User: Which surface of FliW, a flagellar assembly factor from Bacillota, does this 75-residue minibinder cover?

Target: MKLNTKHFGEIEIDENRIITFPDGLLAFENNKKFIIIDNPDQEIPFQWLQSIDDPDLAFVIINPFIFKKDYEFDIPKAVVKKLEIQEEKDVAVYSIVVVPDDITKMTANLSGPVIINTKSKIGKQIVLEDSRYSTKHYILEELKQGQVE

Starting binder: MIKTLEFRASDGRIVEFEFDPDDLDEALEDLVKVFSTFDKKDRKDFSRKFQEKQGKPEQLRLLIQIALFLYELMN

Co-folded model of the target and the binder:
């Protein structure tokens, strides 16, 4: 199918790649269908979570384990059931990234990870109740902490 | 420890970049500025040069990838 997007213009997508978020995303509960658009340069780890129904709605996402190696949490059993998770290898975890005008202040939301079952194509954004994680983790600060010599 | 990196651009220029692992904010801003002086091929070649070398800090590689993404996002 063809999809209009603000950032990429008209693109052609496989409908089998559409991810359903039965509850939408936080603050976007009515946007329930998304697709992940990869950066054409596979060396760049940032991707886009693009709404199917709203061309102007897309989120920058990143695998948080790239910059925070000790990131960990348990997925609630109700979420495991809702996403139909059978095996850990089918689970993808993303953090939503905000890039402000001062790019050194870019942040990742580590308390609100986006969980996707890559087999069932069902996703959910959850909220962690863990004081280690907030909605605004400075990615550059986390990179500094990850280098130990 | 500040590290000096060298890159030969396609126009023959030698570009030197200083990387201080204790000041990633400045390093990121400098990388984006350096990328603004490159064409697309040189930006790709720069990024790949430091990803293909064994022993390079993962932090430097990730910072370059972040800078490339941010440059492309802004332009």
């Amino acid at each position: 199918m063809k999809l209009n997007t603000k950032h990429f213009g008209e693109i052609e997508i496989d409908e089998n790649r559409i991810i359903t978020f039965p509850d939408g995303l936080l603050a976007f509960e009515n946007n329930k269908k998304f697709i992940i658009i990869d950066n054409p340069d596979q060396e760049i780890p940032f991707q886009w979570l693009q709404s199917i129904d709203d061309p102007d709605l897309a989120f920058v996402i990143i695998n948080p384990f790239i910059f925070k190696k000790d990131y960990e949490f348990d997925i609630p059993k109700a979420v495991v059931k809702k996403l139909e998770i059978q095996e850990e290898k089918d689970v993808a975890v993303y953090s939503i990234v905000v890039v402000p005008d001062d790019i050194t202040k870019m942040t990742a939301n580590l308390s609100g990870p986006v969980i996707i079952n890559t087999k069932s194509k069902i996703g959910k954004q959850i909220v962690l109740e863990d004081s280690r994680y907030s909605t605004k983790h400075y990615i550059l600060e986390e990179l500094k902490q990850g280098q130990v010599e | 420890m500040i590290k000096t990196l060298e890159f030969r651009a396609s126009d023959g220029r030698i570009v030197e970049f200083e990387f201080d692992p204790d000041d990633l904010d400045e390093a990121l801003e400098d990388l984006v500025k350096v990328f603004s002086t490159f064409d697309k091929k040189d930006r790709k070649d720069f990024s790949r040069k430091f990803q293909e070398k064994q022993g390079k800090p993962e932090q430097l590689r990730l910072l370059i990838q972040i800078a490339l993404f941010l440059y492309e996002l802004m332009n």

Expert: It covers a largely hydrophobic surface bordered by charges. Binder helix 1 lies against the target's loop residues I103 and T104 and helical residues L140, L143 and K144. Helix 2 meets target E43, while helix 3 stretches from target I66 and L143 across I44, F46, W48, V60 and V99. All structures and outcomes here are computed predictions, not laboratory measurements.

User: Taking that binder as the parent sequence, what does L28F in helix 1 do?

Expert: It is a large predicted loss. Binder L28 rests between target I103 and L140, and with phenylalanine the binder cannot be placed reliably. The ring may be too bulky for that space. The parent sequence stays, as it does unless a variant beats it.

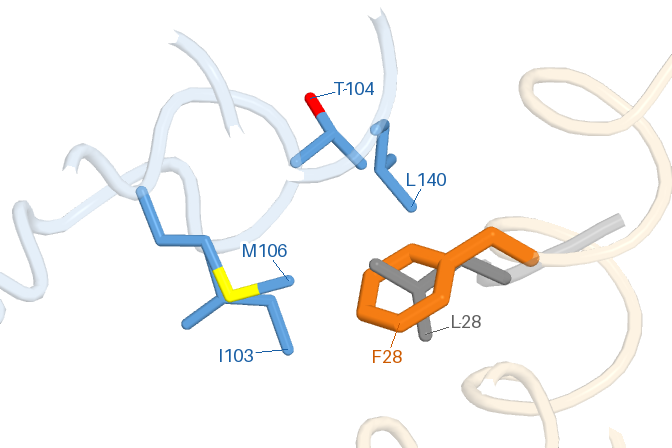
L28F beside target I103, T104, M106 and L140, with the old side chain gray, the new one orange and target residues blue. Throughout, dashed lines are the polar contacts of just the one model drawn; the description keeps to bonds found in a majority of the models.

User: What about E72Y in helix 3?

Expert: The score is essentially level. Binder E72 grazes target N39 and I44, whereas tyrosine settles against I44. Meanwhile, binder R48 and Q51 lose their contacts with target E43. The added packing brings no net benefit, and the swap is not kept.

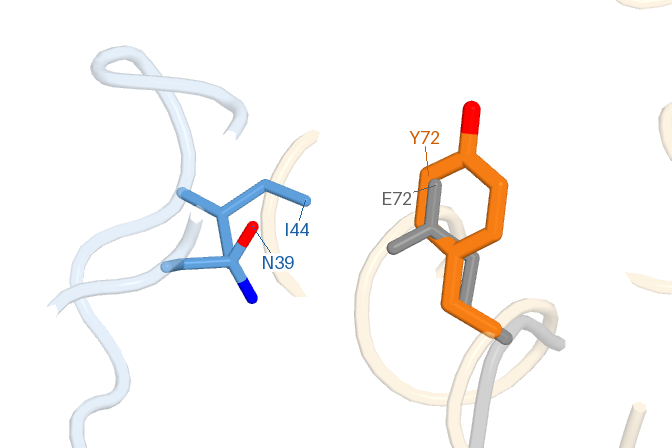
E72Y beside target N39 and I44.

User: How does L28Q/K44F/M74Q fare?

Expert: This variant is far inferior by the score and has no dependable pose. Binder K44 and M74 only brush target D41 and I103, respectively. Putting polar glutamine in the hydrophobic seat of binder L28 is a plausible cause, though the three swaps cannot be separated.

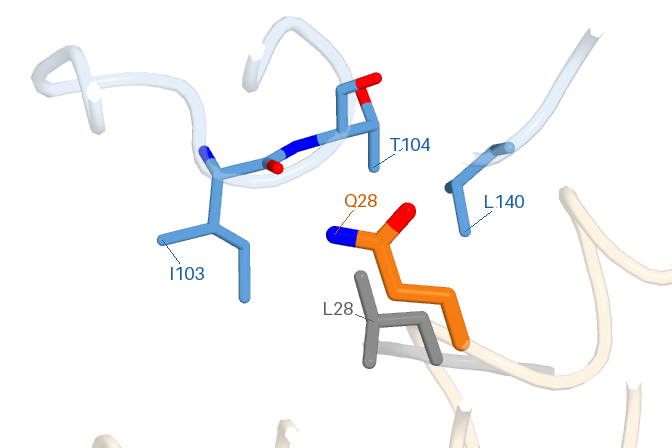
L28Q, laid onto the earlier design's pose, with target I103, T104 and L140.

User: And D22F/L24A/E58L?

Expert: It is expected to hurt badly, and no convincing complex emerges. In the parent sequence, loop residue D22 skims target K144, L24 leans on target L143 and K144, and E58 forms a salt bridge with target K69. Alanine offers less packing surface and leucine cannot pair charges, but any of the swaps could be responsible.

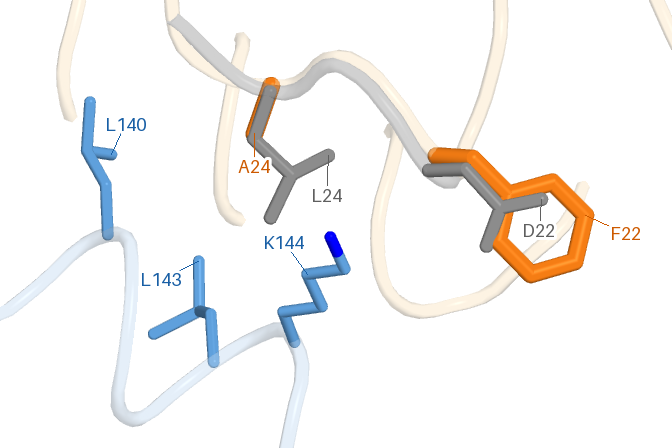
L24A and D22F near target L140, L143 and K144.

User: What happens with V32L/L70V?

Expert: The prediction is about unchanged, so neither swap is kept. Binder position 32 in helix 1 contacts target I103 with either side chain. In helix 3, the shorter V70 retains target I103 but no longer reaches V99, and binder R48 loses its salt bridge. This patch seems to tolerate the paired exchange of aliphatic sizes.

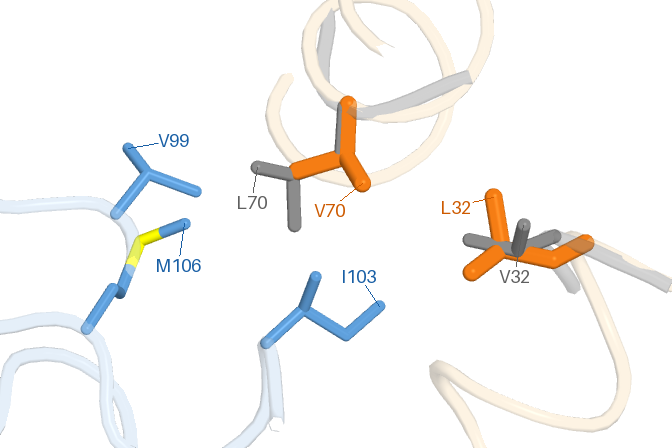
L70V and V32L with target V99, I103 and M106.

User: How about L28F/L68M/F69W?

Expert: A large loss is predicted, with the binder's placement uncertain. On helix 3 of the parent sequence, L68 touches target I44, and F69 nestles among target I44, F46 and V60. L28F did similar damage alone, so this says little about the other two swaps.

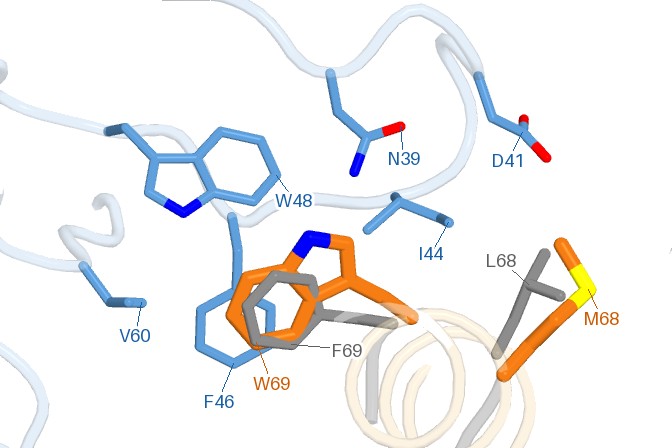
F69W and L68M with target I44, F46, W48 and V60.

User: What does E58Q in helix 3 do?

Expert: It roughly ties with the parent sequence, which stays. Neutral glutamine gives up the salt bridge to target K69 and only grazes K69 and V148. Binder L62 gains packing against target F67 and binder E72 a hydrogen bond to target N39, while binder R48 and Q51 let go of target E43. The bridge at position 58 appears dispensable.

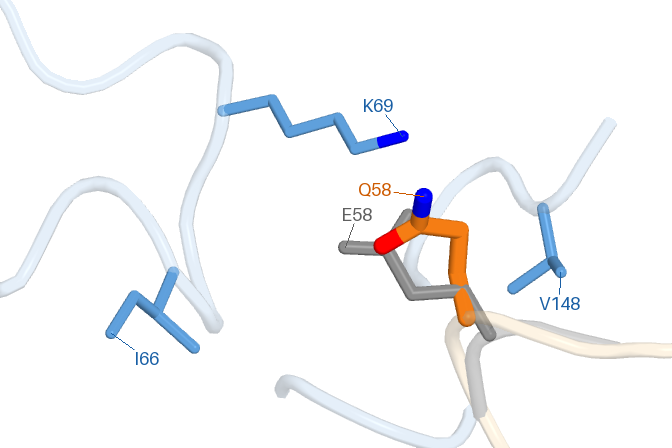
E58Q near target I66, K69 and V148.

User: And L24K/Q51E?

Expert: The pair is inferior by the score. Lysine loses leucine's packing against target L143 and K144, merely skimming L140 and K144. In helix 2, E51 puts a negative charge beside target E43, where glutamine had packed. Binder Q59 also loses its hydrogen bond to the backbone of target L143. Poorer packing and repulsion may both contribute.

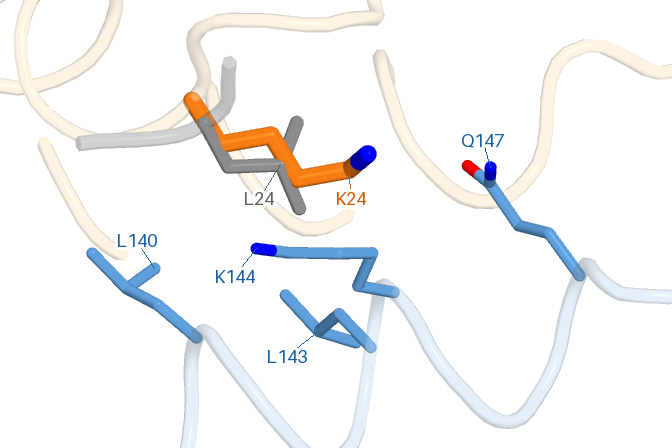
L24K with target L140, L143, K144 and Q147.

User: What comes of Q65I/L68F, both in helix 3?

Expert: This is a predicted loss. Binder Q65 hydrogen-bonds to the backbone of target E43 and lies against E43 and P45. Isoleucine, lacking a polar group, keeps only P45. Binder F68 meets target I44 as leucine did, and binder R48 loses its bridge. The missing backbone bond is a likely cause, though it is not isolated.

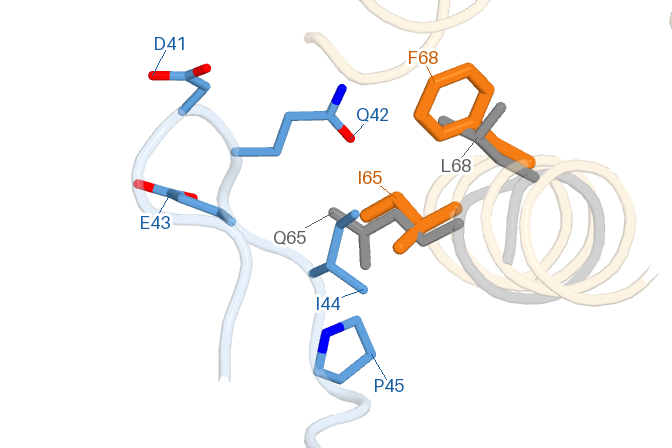
Q65I and L68F along target E43, I44 and P45.

User: How does L62H in the same helix compare?

Expert: It is expected to hurt. Histidine still contacts target I66 and L143, but its polar ring probably suits these hydrocarbon neighbors less well than leucine. The binder also loses the R48 salt bridge and the bond from Q59 to the target backbone.

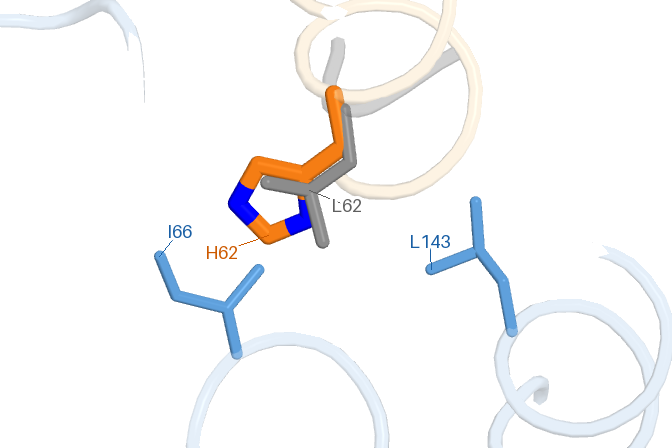
L62H beside target I66 and L143.

User: What about L28M/E58V/F69V?

Expert: By the score it is far inferior, and no pose can be trusted. Valine would fill much less of the space binder F69 occupies among target I44, F46 and V60, while methionine reshapes the side chain facing target I103 and L140. Since E58Q was tolerated, these two seem likelier causes than the missing charge at position 58.

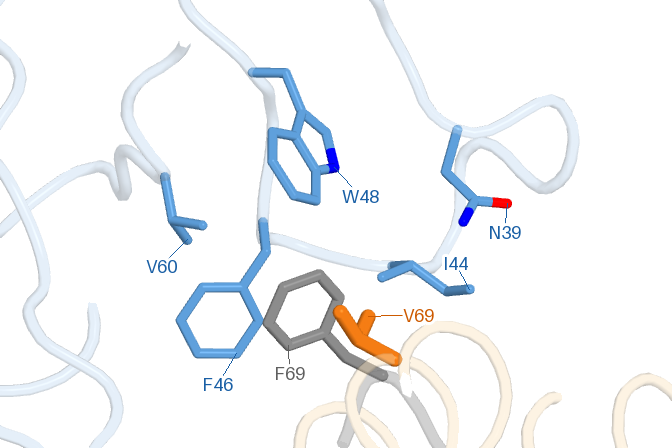
F69V with target I44, F46, W48 and V60.

User: And L24W/L28W/F69Y?

Expert: The predicted loss is large, leaving no reliable complex to inspect. Two helix 1 leucines facing the target's L140 to K144 stretch become bulky tryptophans, and binder position 69 gains a hydroxyl in hydrophobic surroundings. Crowding or an unpaired polar group could explain it.

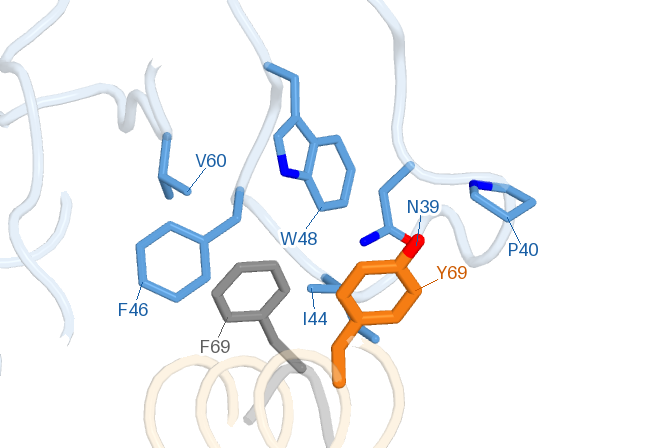
F69Y among target I44, F46, W48 and V60.

User: What does L24T/L28I do?

Expert: Together these swaps are expected to hurt. Binder T24 hydrogen-bonds to the backbone of target L140 and keeps K144, but loses L143. Binder I28 holds target L140 but not I103, suggesting that even leucine's branching matters. Binder D25 also ends up near the like-charged target E141, and the binder's R48 bridge and Q59 bond to L143 disappear.

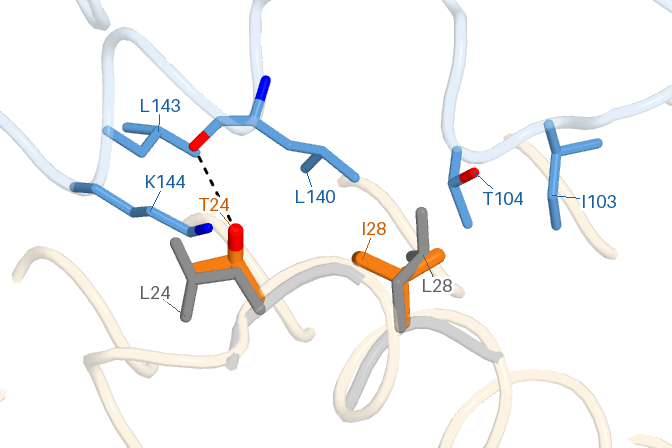
L24T and L28I with target I103, L140, L143 and K144.

User: How does E29D/E72R fare?

Expert: It comes out inferior by the score. Binder E29 rests on target T104 near the like-charged D102, and the shorter aspartate hardly reaches T104 or I103. Binder R72 gains a salt bridge to target D41, but binder R48 and Q51 lose target E43, and Q59 loses its bond to the target backbone. The new charge pair apparently cannot offset the rest.

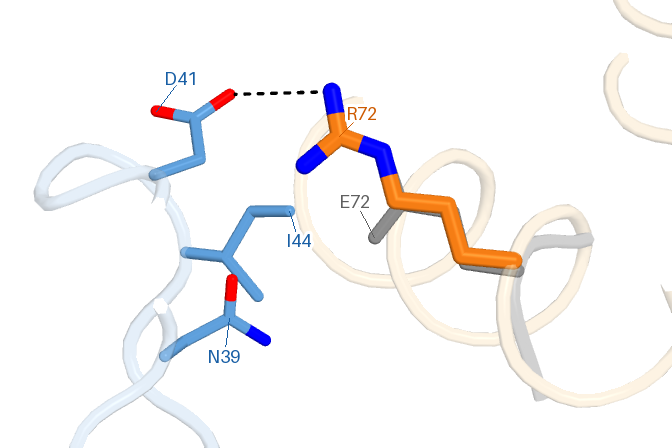
E72R near target N39, D41 and I44.

User: What about E58K/L73Y, both in helix 3?

Expert: This is a predicted gain, and it becomes the parent sequence. Binder Y73 keeps leucine's contacts with target W48 and V99 and also reaches V60. Binder K58 gives up the bridge to target K69 and brushes V148 and E149. Elsewhere, binder D25 pairs with target K144 and binder L62 meets target F67, while binder R48 and Q51 release target E43. Fuller aromatic packing is a reasonable explanation, though neither swap appears alone.

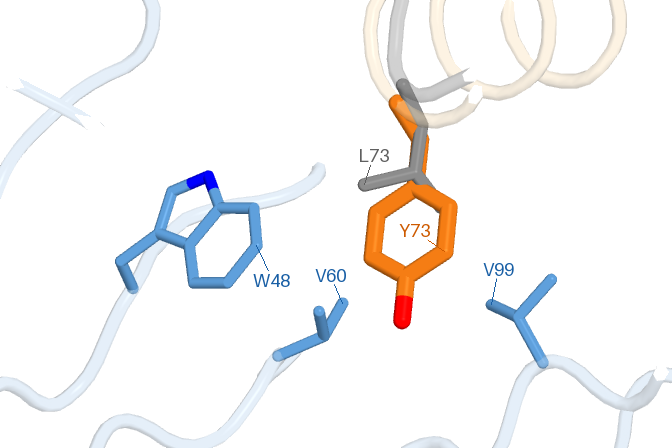
L73Y with target W48, V60 and V99.

User: What does Q59R do from there?

Expert: It is superior by the score and is carried forward. In the current parent sequence, this helix 3 glutamine lies against target L143, and arginine does the same. Binder Q51 gains a hydrogen bond to target E43, and binder M74 settles onto target I103. The contacts at position 59 itself do not explain the gain.

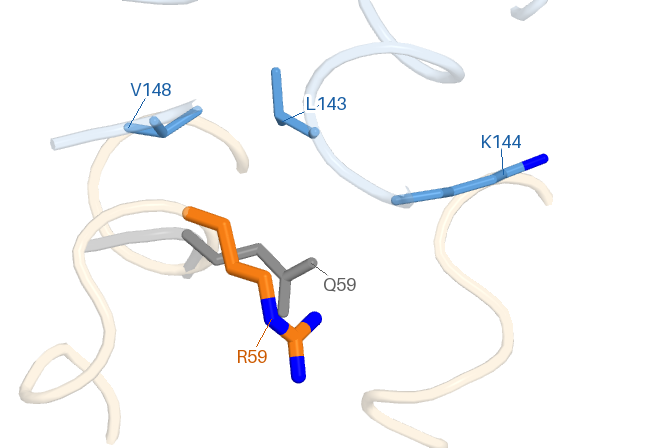
Q59R beside target L143, K144 and V148.

User: And L24W/Y73M?

Expert: That variant is expected to hurt greatly and is dropped. Binder W24 still touches target L143 and K144, but binder M73 retains only target V99, losing W48 and V60. The new contacts of binder Q51 and M74 vanish too. Removing the ring at position 73 may be costly, although tryptophan's bulk could also disturb the fit.

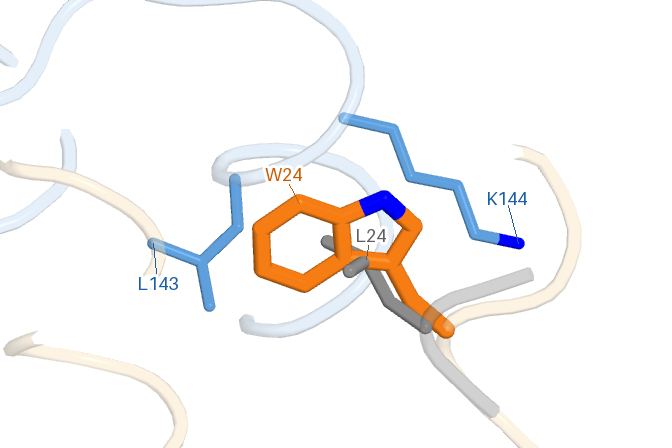
L24W beside target L143 and K144.

User: How does E29R/Q54Y/M74F compare?

Expert: It is expected to help, and all three swaps are kept. Binder R29 turns repulsion from target D102 into a salt bridge, and hydrogen-bonds to T104 while still resting on it. Binder F74 covers target V99 as well as I103, and binder D25 gains packing against target L140. Position 54 in helix 2 makes no lasting target contact before or after. R29 and F74 are thus the likelier contributors, with their shares unknown.

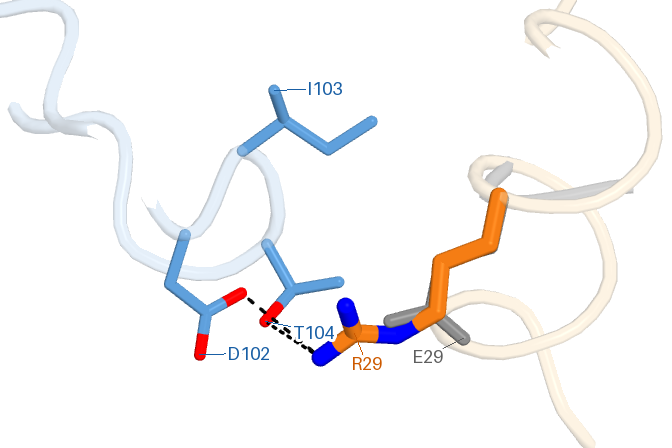
E29R with target D102, I103 and T104.

User: Which design is best overall?

Expert: The one carrying E29R/Q54Y/E58K/Q59R/L73Y/M74F is far superior to the start by the score, and its interface is predicted with confidence.

Final binder: MIKTLEFRASDGRIVEFEFDPDDLDEALRDLVKVFSTFDKKDRKDFSRKFQEKYGKPKRLRLLIQIALFLYEYFN

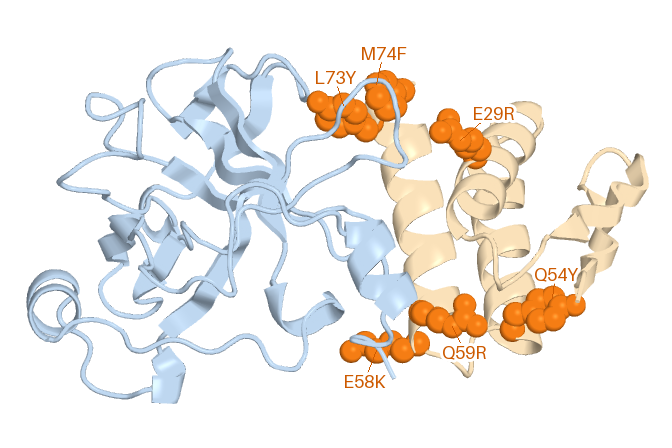
The whole final complex, with the target pale blue, the binder pale orange and side chains that differ from the start as orange spheres.

User: What does this target want from a binder?

Expert: The predictions favor a closely fitted hydrophobic face. On helix 1, that means leucines at 24 and 28 against target I103, L140 and L143. Every variant changing either scores worse, though only L28F appears alone. On helix 3, they favor aliphatic L62 against target I66, and aromatic F69, Y73 and F74 over the patch running from target I44 and W48 to V99 and I103.

At the rim, they favor binder R29 opposite target D102, Q65 bonded to the backbone of target E43, neutral Q51 beside that glutamate, and R59 against target L143. The starting salt bridges of binder R48 and E58 seem optional.

With the caveat that most evidence comes from combined swaps, the predictions argue against bulky or polar replacements at binder positions 24 and 28, histidine at 62, smaller side chains at 69 and 73, and an acid facing target E43.